# Side-chain swaps in a nanobody against a CHRD domain-containing protein

The target was a CHRD domain-containing protein from Bacteroidota.

Target sequence: MLCSILIISFLYFIPGWYDILVYNRIKHYSVMSNTCRTTGIGMILIFGLAFFSGACKKDKKDPNPSINYKEYRLFNISGGSSVDAGSFRIDELQDGNTKITILISEPFRQDGTGFQASVNKKDSEGNELVLSNLGLVNGGSGSLVVNPVLSSGTNLPVKYNELVGPYGYYVKILNGANVQARGDIE

Starting nanobody (numbered sequentially, not by an antibody scheme): QVQLQESGGGLVQAGGSLRLSCAASGSKFILVYSGWYRQAPGKQRELLASINIKKSTYYADSVKDRFTISRDNAKNTVYLQINSLKPEDTAVYYCNSNFWENGPFLKAYWGQGTQVTVSS

The predicted pose of the binder on its target:
């Protein structure tokens, strides 16, 4: 049951934003979904043989499948103009929670680096509000998957219908202090 | 709301040290994350160090053997000890801190900056 959460906490420990998510009460959700991302690779190797059907049935027993999604573009603007830098996808899960998948395009990848990703909006005074620290995009593969997306303030799942729409949210991906990629959620 | 005030900057000779402070006013908020940045004229702002609520730290490679970040939760203050200063460390130093009060968001604030000038 406890198979995935502790590992995530330790693997992505870089600049500290990550710990906020873990510190805030992530325990409850790991229990809820404990079918464990058992489809995970490590499980395949350990239970070995009966499971080598690699095709592991495209799990019809997924208790919380994606039922809807939207895709969005990412842009790099550090060169004075807006350059396509990849995409992200936001999935609506059956329980109304959210999954985010990020993929930075190859020109903006960098082996050996992690790019901190977050979901943000501005308040009426222009201050940045951080809804969710998503963790590190792998600089080599350009990818990050977050399932489910959790609020950084409450550590509770973010609802798809409260995120996707004209509410002013955006994804921001940082290389140090520099914006490696950004895309609006609309 | 929360205001961040950096202090501790000034003029110092090469090889010297300074201790920068970033004090937050606006009690009732929990300081969750803080980072120190600098910006030299004509350059992009760069992240130097950060510290989270568990006091885990990050340092940029360019400063990791000379700079130390720490936090004092009782005073709601974050410090950056900067040692062995070089003329290239001359910049405005900023703190950025994220706070939680309630609800789903953290709120990010920037200070106004403190000048550090290192003479050769």
């Amino acid at each position: 049951m406890l198979c995935s959460i502790l590992i995530i906490s330790f693997l992505y420990f870089i600049p500290g934003w990550y710990d906020i998510l873990v510190y805030n009460r992530i325990k409850h959700y790991s229990v809820m979904s404990n079918t464990c991302r058992t489809t995970g690779i490590g499980m395949i190797l350990i239970f070995g043989l009966a499971f080598f059907s690699g095709a592991c049935k495209k799990d019809k027993k997924d208790p919380n499948p994606s039922i809807n999604y939207k895709e969005y573009r990412l842009f790099n603007i550090s060169g004075g103009s807006s350059v396509d830098a990849g995409s992200f996808r936001i999935d609506e899960l059956q329980d109304g929670n959210t999954k985010i998948t990020i993929l930075i395009s190859e020109p903006f990848r960098q082996d050996g680096t992690g790019f901190q990703a977050s979901v943000n909006k501005k308040d009426s005074e222009g201050n940045e509000l951080v809804l969710s620290n998503l963790g590190l995009v792998n600089g080599g593969s350009g990818s990050l998957v977050v399932n489910p997306v959790l609020s950084s303030g409450t550590n509770l799942p973010v609802k798809y219908n409260e995120l996707v729409g004209p509410y002013g949210y955006y994804v921001k991906i940082l290389n140090g202090a520099n914006v490696q990629a950004r895309g609006d959620i609309e | 709301q929360v205001q961040l005030q950096e202090s501790g900057g000034g003029l110092v000779q090469a090889g010297g040290s300074l201790r920068l402070s970033c004090a937050a006013s606006g009690s009732k908020f929990i300081l969750v994350y803080s980072g120190w940045y600098r910006q030299a004229p004509g350059k992009q702002r760069e992240l130097l160090a950060s510290i989270n609520i568990k006091k885990s730290t990050y340092y940029a490679d360019s400063v990791k053997d000379r700079f130390t970040i720490s936090r004092d939760n009782a005073k709601n203050t974050v410090y950056l000890q900067i040692n062995s200063l070089k003329p290239e460390d001359t910049a405005v130093y900023y703190c950025n801190s994220n706070f939680w009060e309630n609800g789903p968001f953290l709120k990010a604030y920037w200070g106004q900056g403190t000048q550090v000038t290192v003479s050769s």

However plausible they look, all structures and binding effects here were predicted, not measured.

## 1. L106N

The predicted effect of L106N, in CDR3, was strongly negative. Leucine had rested against target S152 while its backbone hydrogen-bonded to that of target V130. The mutant could not be placed reliably, perhaps because a polar amide was costly to bury beside this pairing.

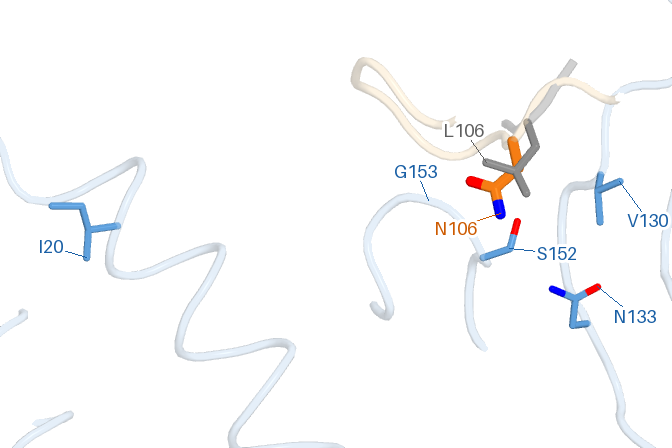
L106N near target V130 and S152, with the old side chain gray, the new one orange and target residues blue. The close-ups each come from a single predicted structure, whose polar contacts are dashed; the text counts only contacts that most of the models share.

## 2. F105L+L106A

F105L+L106A came out behind in the prediction. In CDR3, leucine 105 kept target L129 and L131 but missed K121 and Y169, which phenylalanine had reached. Alanine 106 kept the backbone bond but left target S152. The nanobody shifted, gaining contacts with target N133 and L136 but losing others, including its K107 salt bridge to target D123.

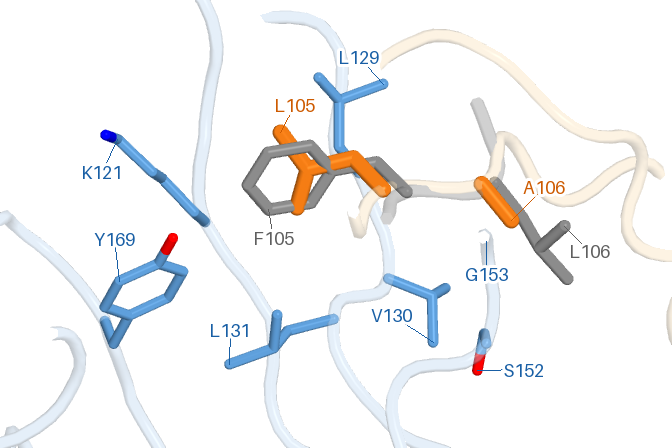
F105L+L106A with target K121, L129, L131, S152 and Y169.

## 3. W100F

W100F scored far below the template, still the starting nanobody. This CDR3 tryptophan had lain against target G153 and hydrogen-bonded to its backbone. Phenylalanine lacks the ring NH for that bond, but without a dependable structure the cause remained uncertain.

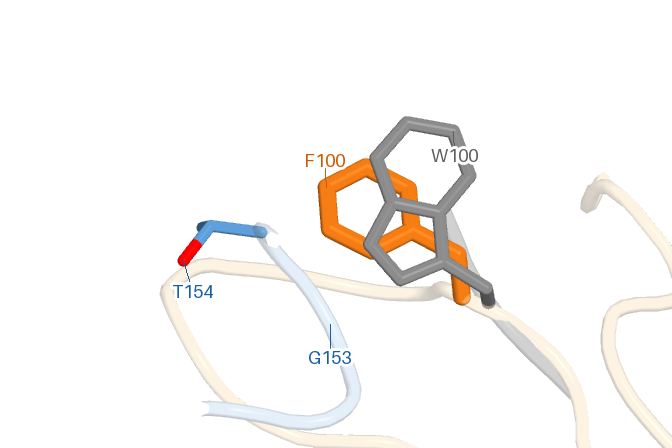
W100F beside target G153 and T154.

## 4. S56R+N98L

S56R+N98L was expected to be a stronger binder and became the template. In CDR2, serine 56 had grazed target D19, whereas arginine found no lasting partner. CDR3 position 98 only brushed target V130 before and after. Leucine might suit that nonpolar neighbor, but the contacts did not explain the gain.

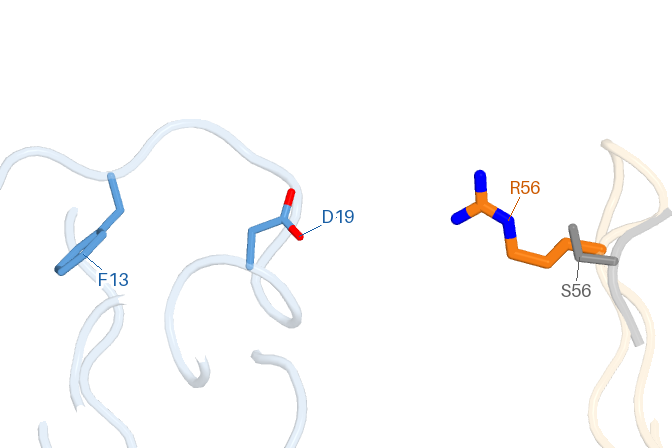
S56R with target F13 and D19.

## 5. F105L+K107N

F105L+K107N fell far behind the new template in the prediction, with no trustworthy placement. The swaps removed both the aromatic ring and a CDR3 lysine that had paired with target D123 and touched target N127 and L129. Short, neutral asparagine cannot form a salt bridge.

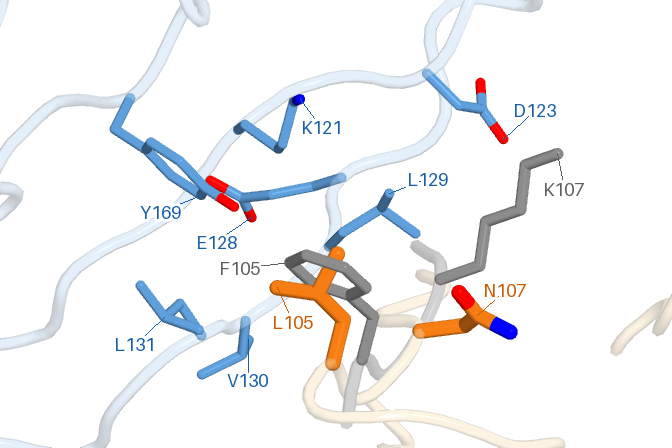
F105L+K107N near target K121, D123, L129 and Y169.

## 6. G103I

G103I had a large negative predicted effect. This CDR3 glycine had only skimmed target G153 and T154, yet the mutant gave no reliable complex. Branched isoleucine may have crowded the site or prevented a backbone turn that glycine allowed.

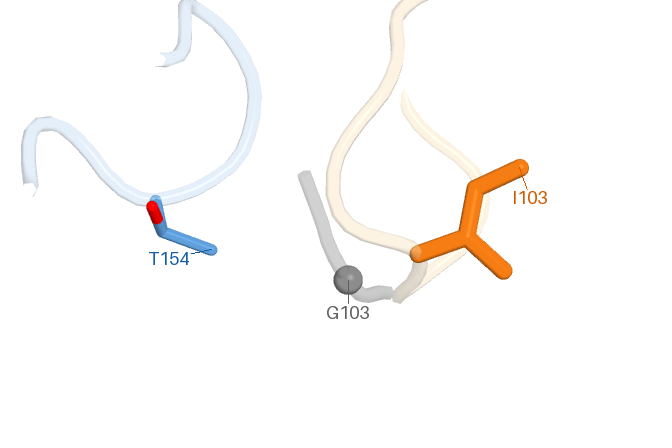
G103I beside target T154.

## 7. L98K+F105R

L98K+F105R was expected to be a much weaker binder, and its position on the target was unresolved. Leucine had sat near target V130, and phenylalanine against target K121, L129, L131 and Y169. Positive charges probably suited this largely nonpolar surface poorly, especially beside a lysine.

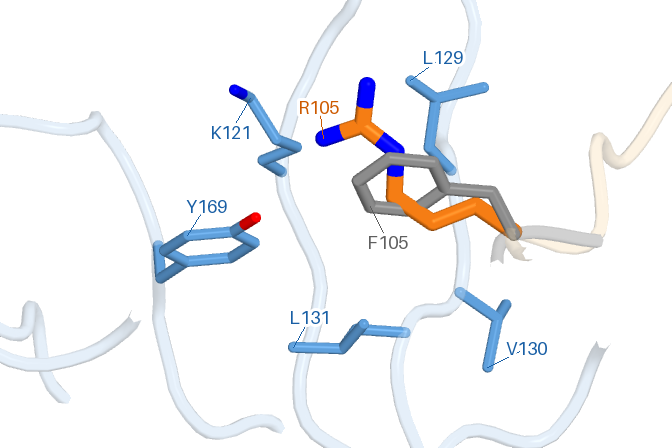
F105R, overlaid on the template's pose, with target K121, L129, L131 and Y169.

## 8. W100F

Made again, now alongside R56 and L98, W100F scored below the template. This time phenylalanine was modelled against target G153, without the hydrogen bond, and nanobody F105 gained contact with target V130. Keeping a bulky ring while losing its bond may have been a poor trade.

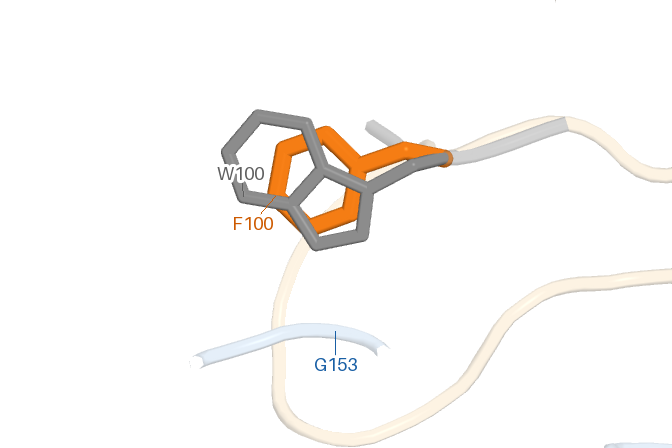
W100F near target G153, with the template overlaid on the new pose.

## 9. F105L+K107L

For F105L+K107L, the predicted effect was negative. Both leucines touched target L129, and leucine 105 also met target L131. However, position 105 lost target K121 and Y169, while position 107 lost target N127 and the salt bridge. The remaining nonpolar contact apparently did not compensate.

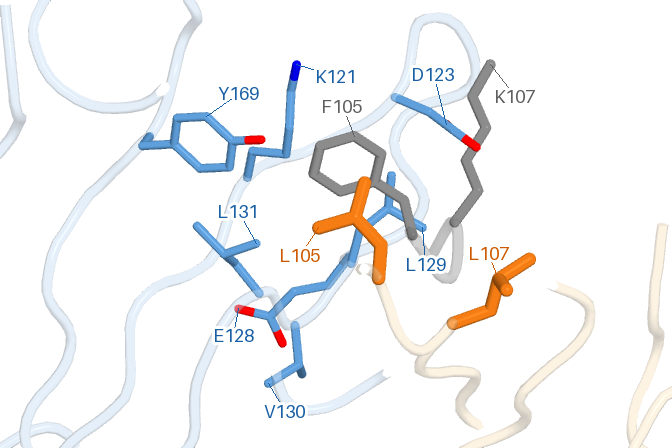
F105L+K107L among target K121, D123, L129 and L131.

## 10. P104F+F105Y

P104F+F105Y scored far below the template and yielded no credible binding arrangement. The backbone of CDR3 proline 104 had bonded to that of target G153. Removing proline may have loosened the loop, or tyrosine's hydroxyl may have fitted badly near the target leucines.

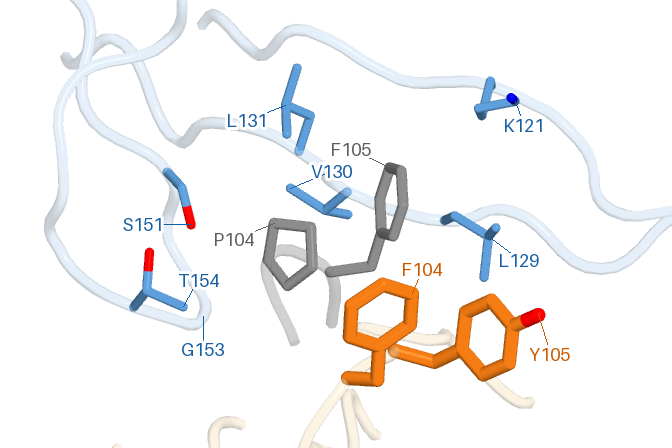
P104F+F105Y, overlaid on the template's pose, with target L129, L131, S151 and G153.

## 11. L106A

L106A alone came out ahead in the prediction and was carried forward. Alanine gave up target S152 but preserved the backbone bond to target V130. The nanobody shifted: its CDR1 Y33 now touched and hydrogen-bonded to target Q116, and its framework Y37 moved from target A177 to G176. Nanobody F105 lost target K121, and nanobody A108 lost its backbone bond to target E128.

The smaller side chain may have allowed a better overall fit, which pointed to F105L as the likelier liability in mutant 2.

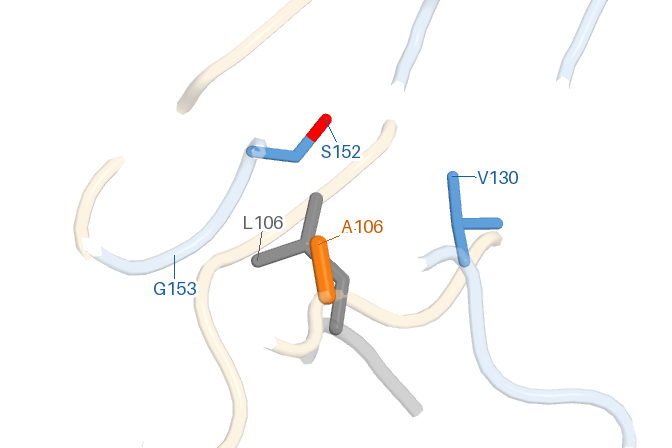
L106A with target V130, S152 and G153.

## 12. W100A+N102S

The predicted effect of W100A+N102S was positive, and both swaps joined the template. Alanine 100 still touched target G153, without the hydrogen bond, while CDR3 position 102 had no stable partner before or after. Nanobody F105 regained target K121, and nanobody A106 reached target S152.

Tryptophan's bond was therefore dispensable here. Shedding bulk may have let the loop settle, although neither swap could be credited separately.

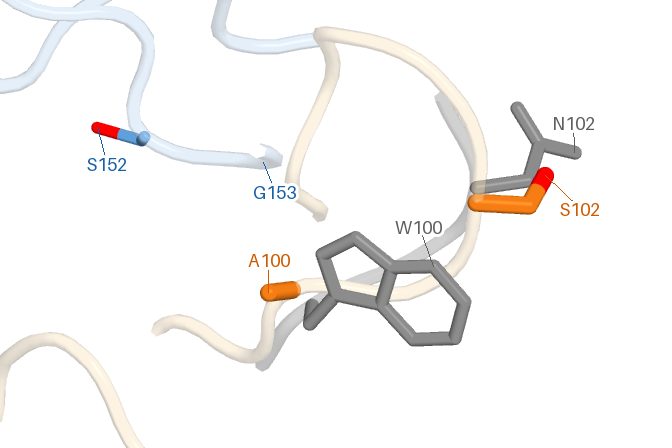
W100A+N102S near target S152 and G153.

## 13. S50Y+A106D

S50Y+A106D came out far behind in the prediction, with no convincing complex. CDR2 serine 50 had lightly touched target L136, where tyrosine may have been too large. Alternatively, aspartate's charge may have been unwelcome beside the backbone pairing with target V130, echoing L106N.

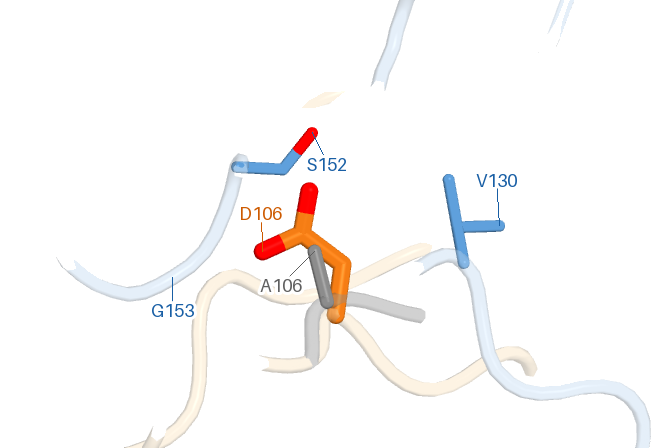
A106D beside target V130, S152 and G153.

## 14. F105L

With F105L alone, the nanobody was expected to be a much weaker binder. Leucine again held target L129 and L131 but not K121 or Y169. Although nanobody K107 picked up target L129, nanobody Y33 and Y58 lost packing against target Q116 and T113, respectively, and nanobody D61 lost its backbone bond to target G112. This suggested that the broad, flat ring helped seat the whole binder.

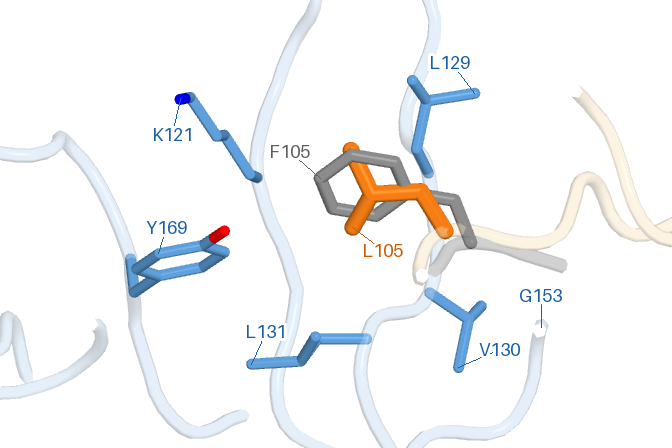
F105L among target K121, L129, L131 and Y169.

## 15. P104L+F105L

P104L+F105L scored far below the template. Leucine 104 retained proline's contact with target L131 and its backbone bonds to target S151 and G153, adding some packing against S151. Yet position 105 again reached only the two target leucines, and nanobody Y33, Y37 and Y58 each lost packing. The missing ring was the likely cause.

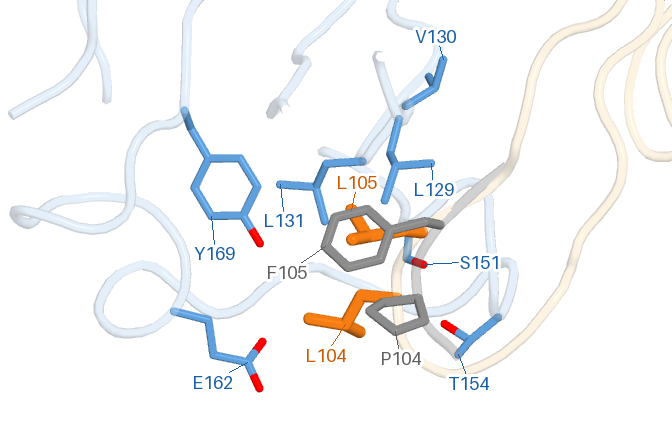
P104L+F105L with target L129, L131, S151 and Y169.

## 16. K54D+P104L

K54D+P104L came out about level in the prediction, so the template stayed. CDR2 position 54 made no persistent contact with either charge. Leucine 104 lost target L131 but kept both backbone bonds, while nanobody F105 gained target V130. Those bonds may have mattered more than proline itself.

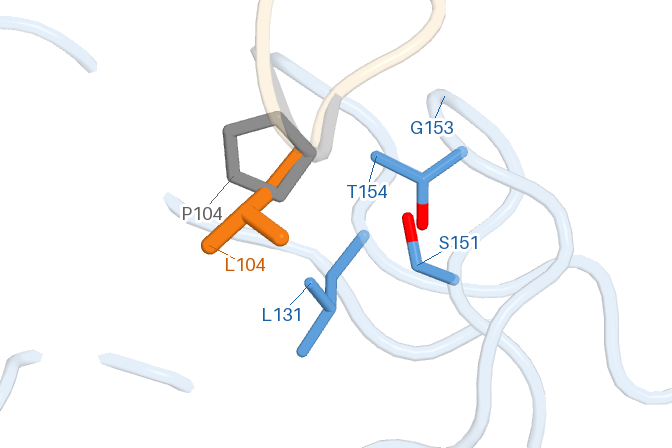
P104L near target L131, S151 and G153.

## The final design and what this target wants

The best design carried S56R+N98L+W100A+N102S+L106A. It scored far above the starting nanobody, and its interface was predicted with confidence.

Final sequence: QVQLQESGGGLVQAGGSLRLSCAASGSKFILVYSGWYRQAPGKQRELLASINIKKRTYYADSVKDRFTISRDNAKNTVYLQINSLKPEDTAVYYCNSLFAESGPFAKAYWGQGTQVTVSS

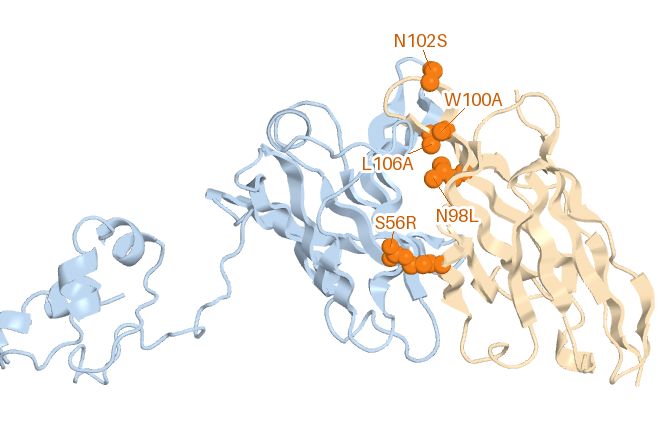
The final complex, with the target pale blue, the nanobody pale orange and side chains that differ from the start as orange spheres.

The predictions favored a CDR3 anchored by phenylalanine 105, spanning target K121, L129, L131 and Y169. On either side, the nanobody's backbone supplied hydrogen bonds, from P104 to target S151 and G153 and from A106 to target V130. Small, nonpolar alanine was the best residue tried at 106. Leucine 98, finally resting on target V130 and N133, and alanine 100, against target G153, also fitted, though each arrived with a second swap.

Outside CDR3, nanobody tyrosines combined packing with hydrogen bonds, Y33 at target Q116 and Y58 around target G114. Framework Y37, Q44, R45 and D61 extended the interface. None of these positions was varied.

The predictions argued against leucine at nanobody position 105, asparagine at 106, isoleucine in place of glycine 103, and phenylalanine at 100. Adding charge at 98, 105 or 106 and replacing K107 also fared poorly, but only paired swaps tested those changes.